Changing an antibody against PII interaction protein X

The antibody Fv followed here covers a patch of strands and loops, bordered by a helix, on cyanobacterial PII interaction protein X. The surface mixes aromatic and aliphatic side chains with polar groups and exposed backbone. All structures and binding outcomes are computed, not measured.

Target: MSTETYLNHPNFGLLFRICLVGEGKELFATLYAHRLFFLVSSGPNGLSFEPTGRVEAKQLIEQRLRMIRRTGQQIEYDQLQKAYKQAF

Starting Fv: VH: QVQLQQPGAELVKPGASVRLSCKASGYTSKFAIYYWVRQRPGQGLQSIGGIYTGEGEANFNERFKTKATLTVDKSSSIAYLQLNSLTSEDSAVYYCTRLEFTKSGDGDWYWGQGTLVTVSA VL: DIQMTQTTSSLSASLGDRVTISCRASQDIYKNLNWYQQKPDGTVKLLIYYASKLQSGVSSRFSGSGSGTDYSLTIKNLEQEDIATYFCQQNLRFPYTFGGGTKLEIK

Here is the predicted structure of the unmutated complex.
């Protein structure tokens, strides 16, 4: 089960969820603001928004697509491809 | 603590271009975006565009897409706004701002003192 | 673009007063709202971000509140240094747009 589809960043507004990337982290991108990518995780003090680069973000998405393809989850695969197209 | 140094004034002729500088000092964050904002006499504030220091990609208000170019020289910590094909309508104070942010999502938004650009025949 | 409206363009108050400045967005901005102070010399400073969070180094006399489309800035115990124009700005969706400003004067 995925977490939030959208999160609010105090300085960049809405972020939209792209995919799970493992170790309790999810990849998000800014929806309306300057396009930035964040690895979002929960900790004892709330959410962490770790910035990541555009190239690293693409690599994480491609890794996730390969994993989903192996498991045959077509709905998740299609959703991630749409998010990838929206982010890039 | 963070300071953004801008030249006080620029006088330019119609049709010319100008490049406005913004030198940052005293910052501690690795992650920042420069946003440029203008204020014409007696008017409100208007966003021009922003540029991320990490990847150098700029985003523009559509009204300024052909008017403005944004760059950052990371080695000198200077951001630049270039304005092209100036007219009297471009006479304004141009503010450099720098948004610094942390992993917690908190951030500080610093403003320069502005550069008064006067476009005069 | 998201329109930001400050219906009060100027406001006159006495030293020591509490004043509230209002700002309305044309759509829900989910607390993505900043307040700025512009002094008469043109100097601009961020006071409040994310509707209610105080910028570091800003006096606790300033506070912000609101949600949805309706937001406000409160200044208590007015001091002479508070003579300025106060702008709201949405930062949900670029281009970030500003209210028209509310000029505060001390009687």
């Amino acid at each position: 089960m995925s977490t939030e589809t959208y999160l609010n960043h105090p300085n960049f507004g809405l972020l939209f969820r792209i995919c799970l990337v493992g170790e309790g982290k999810e990849l998000f991108a800014t929806l309306y603001a300057h396009r930035l990518f964040f690895l979002v995780s929960s900790g004892p003090n709330g959410l962490s928004f770790e910035p990541t680069g555009r190239v690293e973000a693409k690599q994480l998405i491609e890794q996730r697509l390969r994993m989903i393809r192996r498991t045959g989850q077509q709905i998740e695969y299609d959703q991630l491809q749409k998010a990838y197209k929206q982010a890039f | 603590q963070v300071q953004l140094q801008q030249p006080g004034a620029e006088l330019v002729k119609p049709g010319a271009s100008v490049r406005l500088s913004c030198k940052a000092s005293g910052y501690t964050s690795k992650f920042a975006i420069y946003y440029w904002v203008r204020q014409r006499p007696g008017q409100g504030l208007q966003s021009i565009g922003g540029i991320y220091t990490g990847e150098g990609e700029a985003n523009f208000n559509e009204r300024f897409k052909t008017k403005a170019t944004l760059t950052v020289d990371k080695s000198s910590s200077i951001a630049y706004l270039q304005l092209n094909s100036l007219t009297s309508e471009d006479s304004a104070v141009y503010y450099c701002t720098r948004l610094e942010f942390t992993k917690s999502g908190d951030g500080d938004w610093y403003w320069g003192q502005g550069t008064l650009v006067t476009v005069s025949a | 673009d998201i329109q930001m409206t400050q219906t009060t363009s100027s406001l006159s108050a006495s030293l020591g007063d509490r004043v509230t400045i209002s700002c309305r967005a044309s759509q829900d901005i989910y607390k993505n709202l900043n307040w700025y102070q512009q002094k008469p010399d043109g100097t601009v400073k961020l006071l409040i971000y994310y509707a209610s969070k105080l910028q570091s180094g800003v006096s606790s006399r300033f506070s912000g509140s609101g949600s949805g489309t309706d937001y406000s800035l409160t200044i208590k115990n007015l001091e002479q240094e508070d003579i300025a124009t106060y702008f709201c700005q949405q930062n949900l969706r670029f281009p970030y747009t500003f209210g028209g400003g509310t000029k505060l004067e001390i009687k």

HC and LC mark the antibody's heavy and light chain residues, numbered sequentially along each chain; unmarked residues belong to the target. Each variant is compared with the template, the best design so far.

HC K103L + LC L92F replaces a lysine that lies against E50 and shares a backbone hydrogen bond with F49, and a leucine touching L14. With these changes, the target is predicted to be engaged far worse than by the template. No reliable pose emerges. Losing a positive charge beside acidic E50 may contribute.

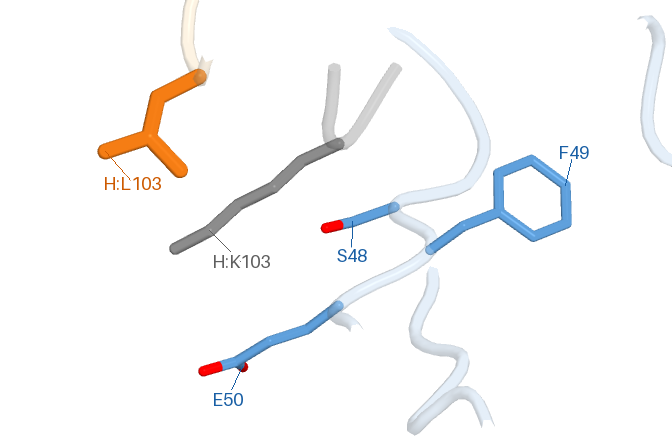
HC K103L overlaid on the template pose near S48, F49 and E50, with the old side chain gray, the new orange and target residues blue. Here and below, any dashes link polar atoms that lie close in one sampled model; only those that persist from model to model count as bonds in the text.

HC G56Q + HC F101V alters a glycine with no lasting contact and a CDR-H3 ring resting on F12, F38 and P51. The binder is expected to bind more tightly, and this becomes the template. HC V101 keeps all three partners, HC Q56 finds none, and LC Y50 gains a hydrogen bond to N8. A smaller hydrophobic group apparently suffices here, though either change could supply the gain.

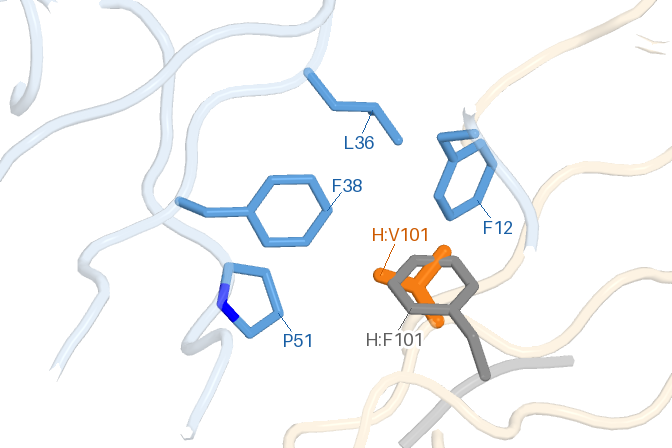
HC F101V with F12, L36, F38 and P51.

HC Y35R + HC Y52L + LC Y96T removes three tyrosines: the first grazes F12, the second leans on H34 and L36, and the third skims A33 and H34. The variant behaves as a severely compromised binder in prediction. It has no dependable pose, perhaps because the rings support the binding surface.

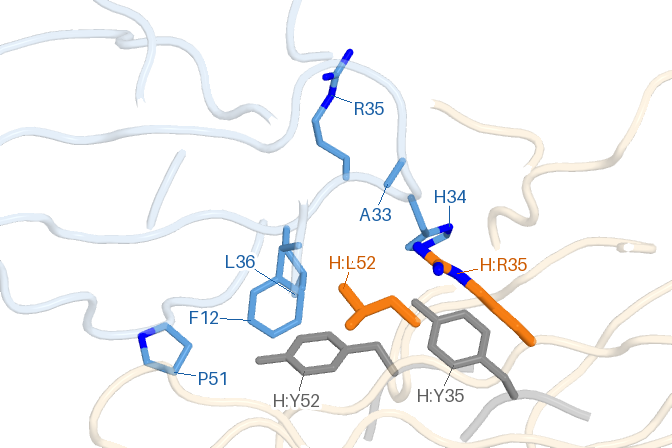
HC Y52L and HC Y35R with F12, H34 and L36.

HC G50Q + LC Y50G + LC F94H changes a glycine just reaching H34, a tyrosine touching P10 and hydrogen-bonding to N8, and a phenylalanine brushing Y32. Following these changes, the target is expected to be bound far worse. Its placement is uncertain, but glycine cannot reproduce the tyrosine's contacts, and glutamine may crowd H34.

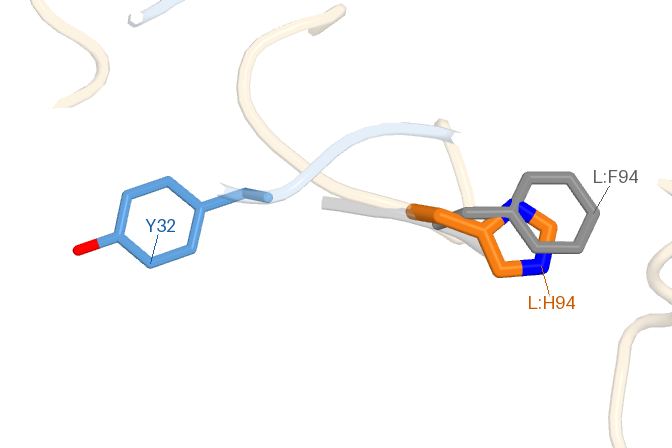
LC F94H beside Y32.

HC I33F + HC K103F replaces the isoleucine nestled against F12, H34 and L36, and the lysine beside F49 and E50. When these enter the template, predicted binding is greatly weakened. No convincing complex results; a ring may be too bulky for the isoleucine's space.

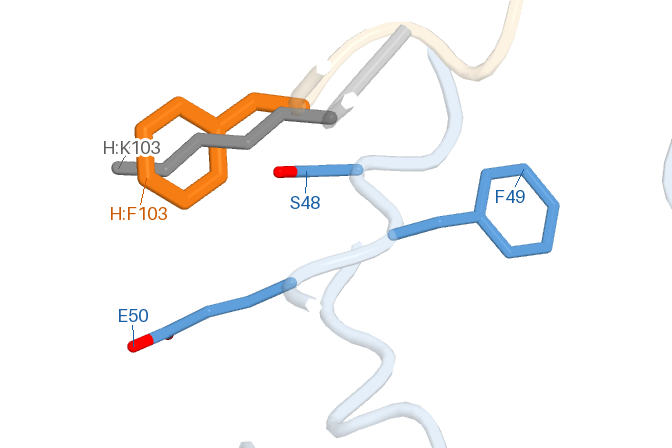
HC K103F near S48, F49 and E50.

HC G54Y changes a CDR-H2 glycine that has no consistent contact. The variant is predicted to be a far better binder and becomes the template. The tyrosine settles against G53, HC F31 reaches T52, HC V101 reaches L36, and the HC G50 backbone hydrogen-bonds to H34, although HC E57 loses a salt bridge to R54. Glycine leaves the target backbone exposed, so a flat ring plausibly covers it well.

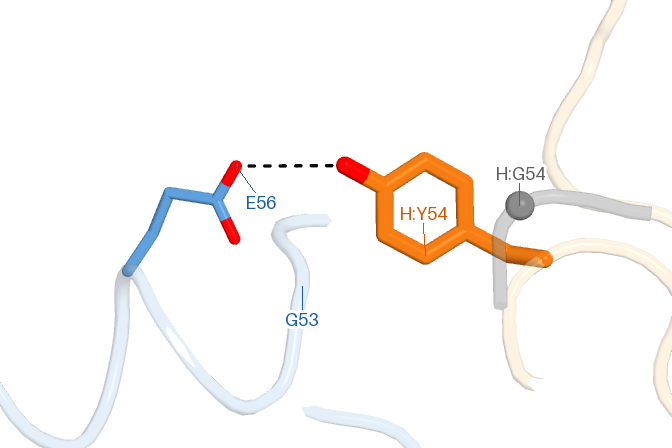
HC G54Y with G53 and E56.

HC F31Y + LC Y96L alters a ring lying on P51 and T52 and another lightly touching N11, F12 and A33. The modelled target is engaged far worse than by the template. HC Y31 adds a hydrogen bond to the G53 backbone, LC L96 meets H34, and the salt bridge to R54 returns. However, HC I33 loses F12, HC L99 loses N11, and HC K103 loses its backbone bond to F49. Those central contacts may matter more than the additions.

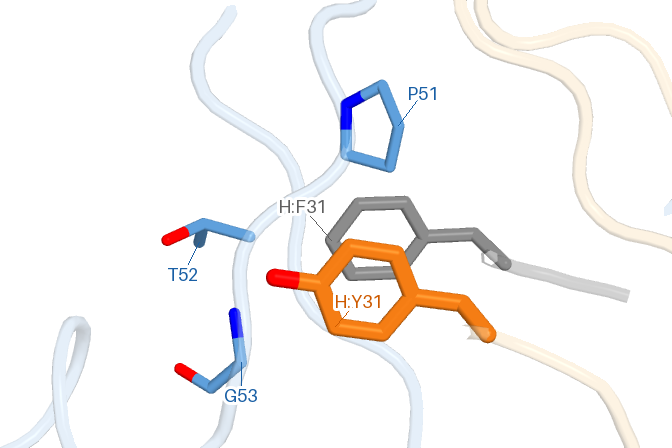
HC F31Y with P51, T52 and G53.

HC Y35H + HC N59T replaces the tyrosine grazing F12 and an asparagine that touches and hydrogen-bonds to H34. The binder is expected to bind much less tightly. Without a trustworthy pose, neither change can be singled out.

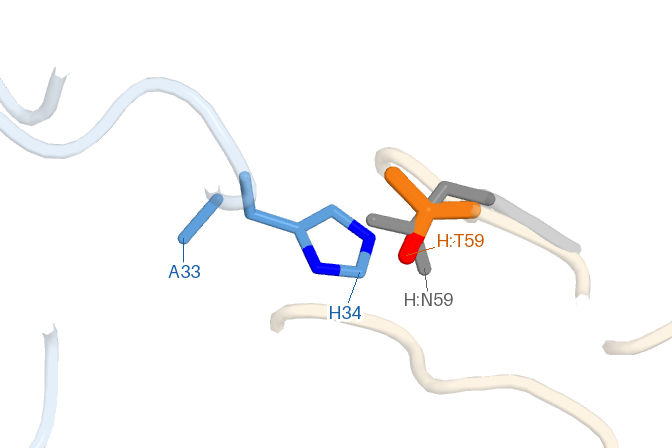
HC N59T overlaid on the template pose near A33 and H34.

HC G50V + HC E55A + HC L99F changes residues contacting H34, R54, and N11 and F12, respectively. The variant is computed to be a badly compromised binder. Its pose is unresolved; added bulk may crowd H34 and F12, while alanine cannot hydrogen-bond to the R54 backbone as glutamate does.

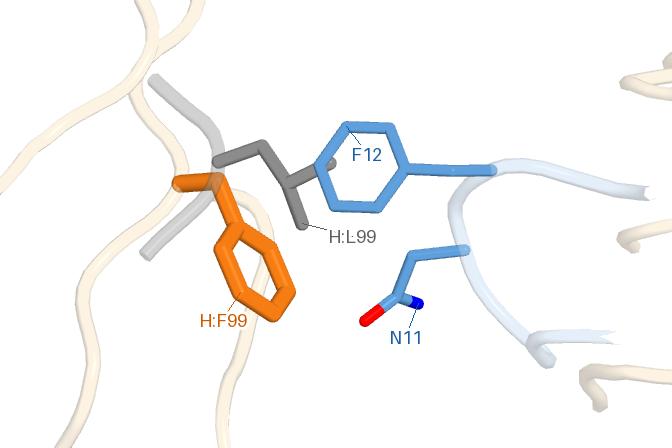
HC L99F overlaid on the template pose near N11 and F12.

HC Y35P alone replaces the tyrosine at the fringe of F12. Following this change, the target should be bound far worse, according to the prediction. No clear pose remains. So light a contact hardly explains this, which suggests that the tyrosine supports the antibody's own structure.

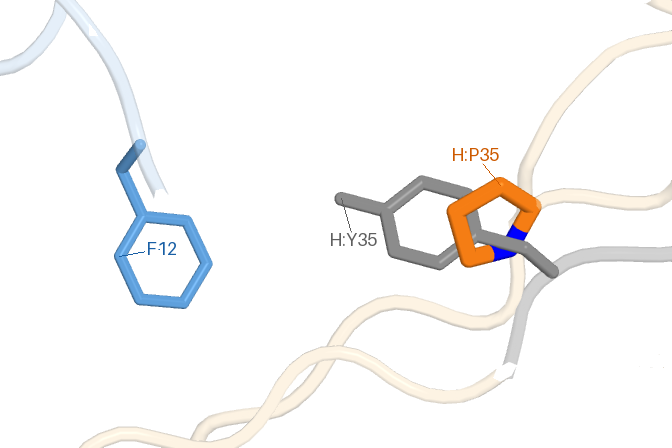
HC Y35P near F12.

HC G105P + LC L92F + LC R93M changes a glycine skimming H9 to N11 and F49, a leucine now only loosely near G13, L14 and Y32, and an arginine against Y32. Predicted binding improves, making this the template. HC P105 rests on P10 and F49, LC F92 covers G13, L14 and Y32, and LC M93 retains Y32, while LC N91 loses a hydrogen bond to the N11 backbone. Fuller nonpolar contact probably helps, though the credit cannot be divided. LC L92F, seen earlier in a losing pair, is acceptable in this setting.

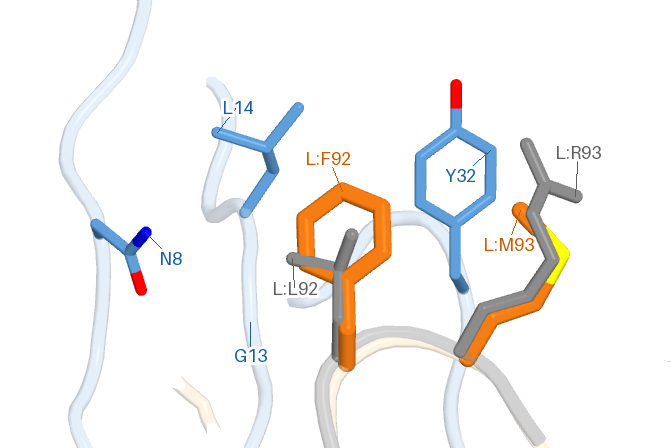
LC L92F and LC R93M with N8, G13, L14 and Y32.

HC E55Y + HC A58Y + HC V101Y replaces the glutamate bonded to the R54 backbone, an alanine just reaching H34, and the valine among F12, L36, F38 and P51. The variant is predicted to be a much worse binder. No credible pose is found; three added rings may overcrowd the interface.

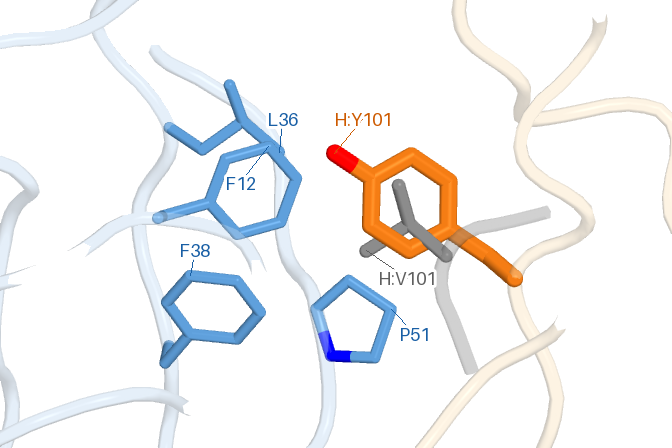
HC V101Y overlaid on the template pose among F12, L36, F38 and P51.

HC F31Y + HC I33T + HC L99T changes the ring on P51 and T52 and two aliphatic residues that share F12. The target is predicted to be engaged far worse. The arrangement is uncertain, but small, polar threonines would likely cover F12 poorly.

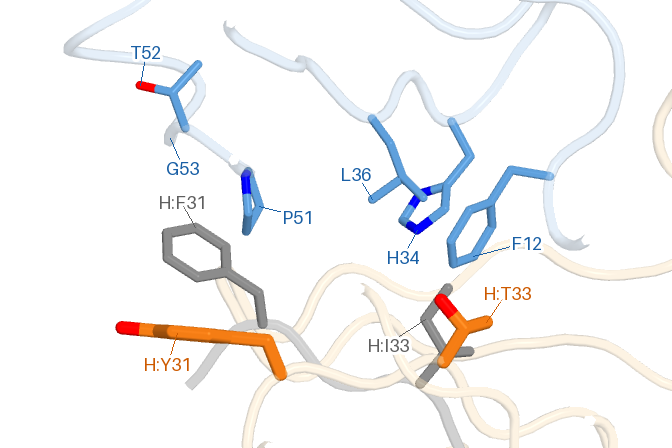
HC I33T and HC F31Y with F12, H34, L36 and P51.

HC Y54L + HC K103F + LC M93R replaces the tyrosine on G53, which by now also hydrogen-bonds to E56, the lysine beside F49 and E50, and the methionine on Y32. The binder is expected to bind far less tightly. HC L54 only grazes T52 and G53, and HC F103 keeps E50 but loses the backbone bond to F49; LC R93 still meets Y32. The two heavy chain losses are the likelier cause.

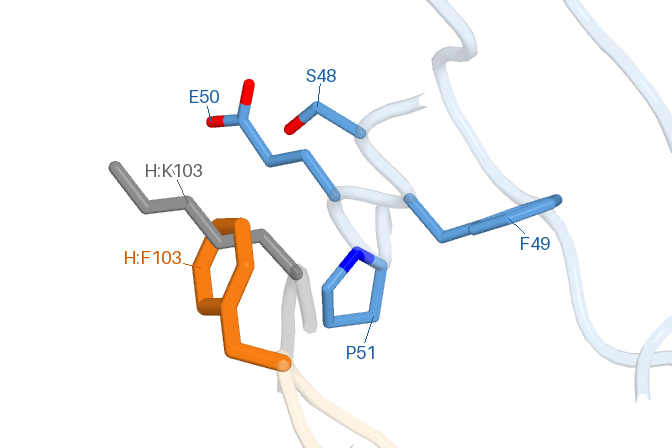
HC K103F with F49, E50 and P51.

HC N59L + HC V101M + LC F94Y changes the asparagine on H34, the valine in the hydrophobic patch, and a phenylalanine sharing a backbone hydrogen bond with Y32. In prediction it behaves like the template, which is kept. HC L59 trades a hydrogen bond for nonpolar contact with A33 and H34, HC M101 keeps the valine's partners, and LC Y94 keeps the backbone bond. Similar coverage may explain the tie.

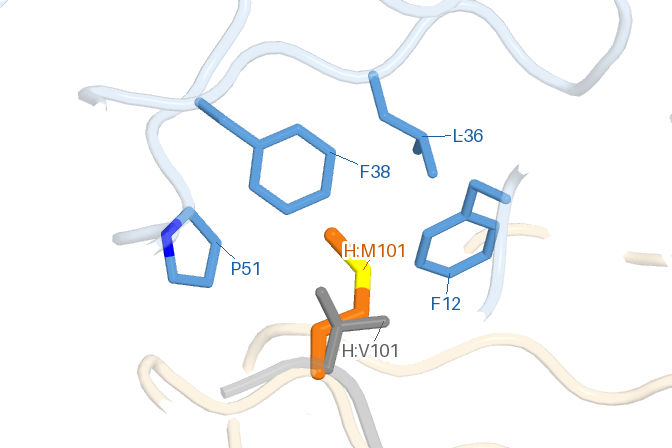
HC V101M with F12, L36, F38 and P51.

HC I33P + HC Y52F alters two residues that both touch H34 and L36, the isoleucine also meeting F12. Following these changes, the target is expected to be bound far worse. No firm pose appears. Proline may distort CDR-H1, though the lost hydroxyl could also matter.

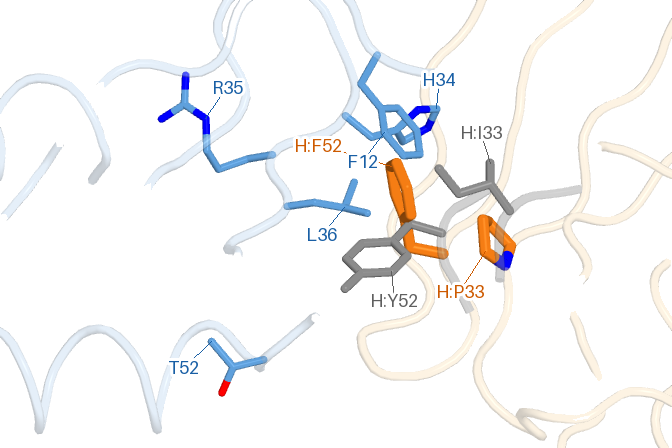
HC Y52F and HC I33P overlaid on the template pose near F12, H34 and L36.

The best design carries HC G54Y + HC G56Q + HC F101V + HC G105P + LC L92F + LC R93M. It is predicted to bind far better than the starting Fv, with a confidently modelled interface.

Final Fv: VH: QVQLQQPGAELVKPGASVRLSCKASGYTSKFAIYYWVRQRPGQGLQSIGGIYTYEQEANFNERFKTKATLTVDKSSSIAYLQLNSLTSEDSAVYYCTRLEVTKSPDGDWYWGQGTLVTVSA VL: DIQMTQTTSSLSASLGDRVTISCRASQDIYKNLNWYQQKPDGTVKLLIYYASKLQSGVSSRFSGSGSGTDYSLTIKNLEQEDIATYFCQQNFMFPYTFGGGTKLEIK

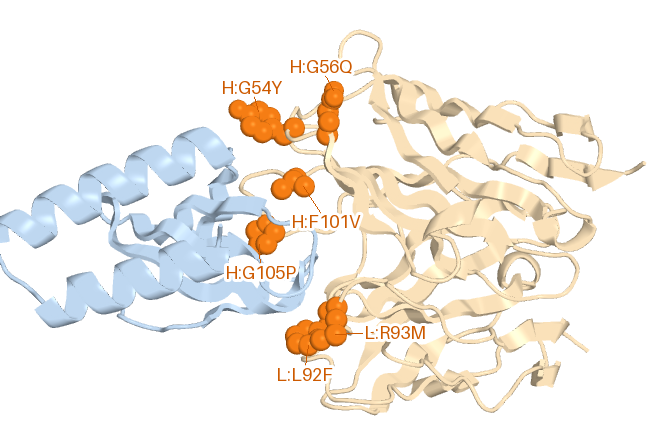
The final complex, with the target pale blue, the binder pale orange and side chains differing from the start as orange spheres.

The predictions favor aliphatic cover for the patch around F12, L36, F38 and P51, supplied by HC I33, HC L99, and valine or methionine at HC 101. Around it they favor HC F31 on P51, HC Y52 on H34, and HC Y54 over G53 and E56, the one gain traced to a single change. HC P105, LC F92 and LC M93 are favored as a group, covering P10, F49, L14 and Y32. The best model also keeps HC K103 paired with the F49 backbone and LC N32 hydrogen-bonded to N8.

The predictions disfavor proline at HC 35 most directly. They also argue against replacing HC I33 or HC L99, enlarging HC G50, or making HC K103 hydrophobic, although those changes appear only in combinations.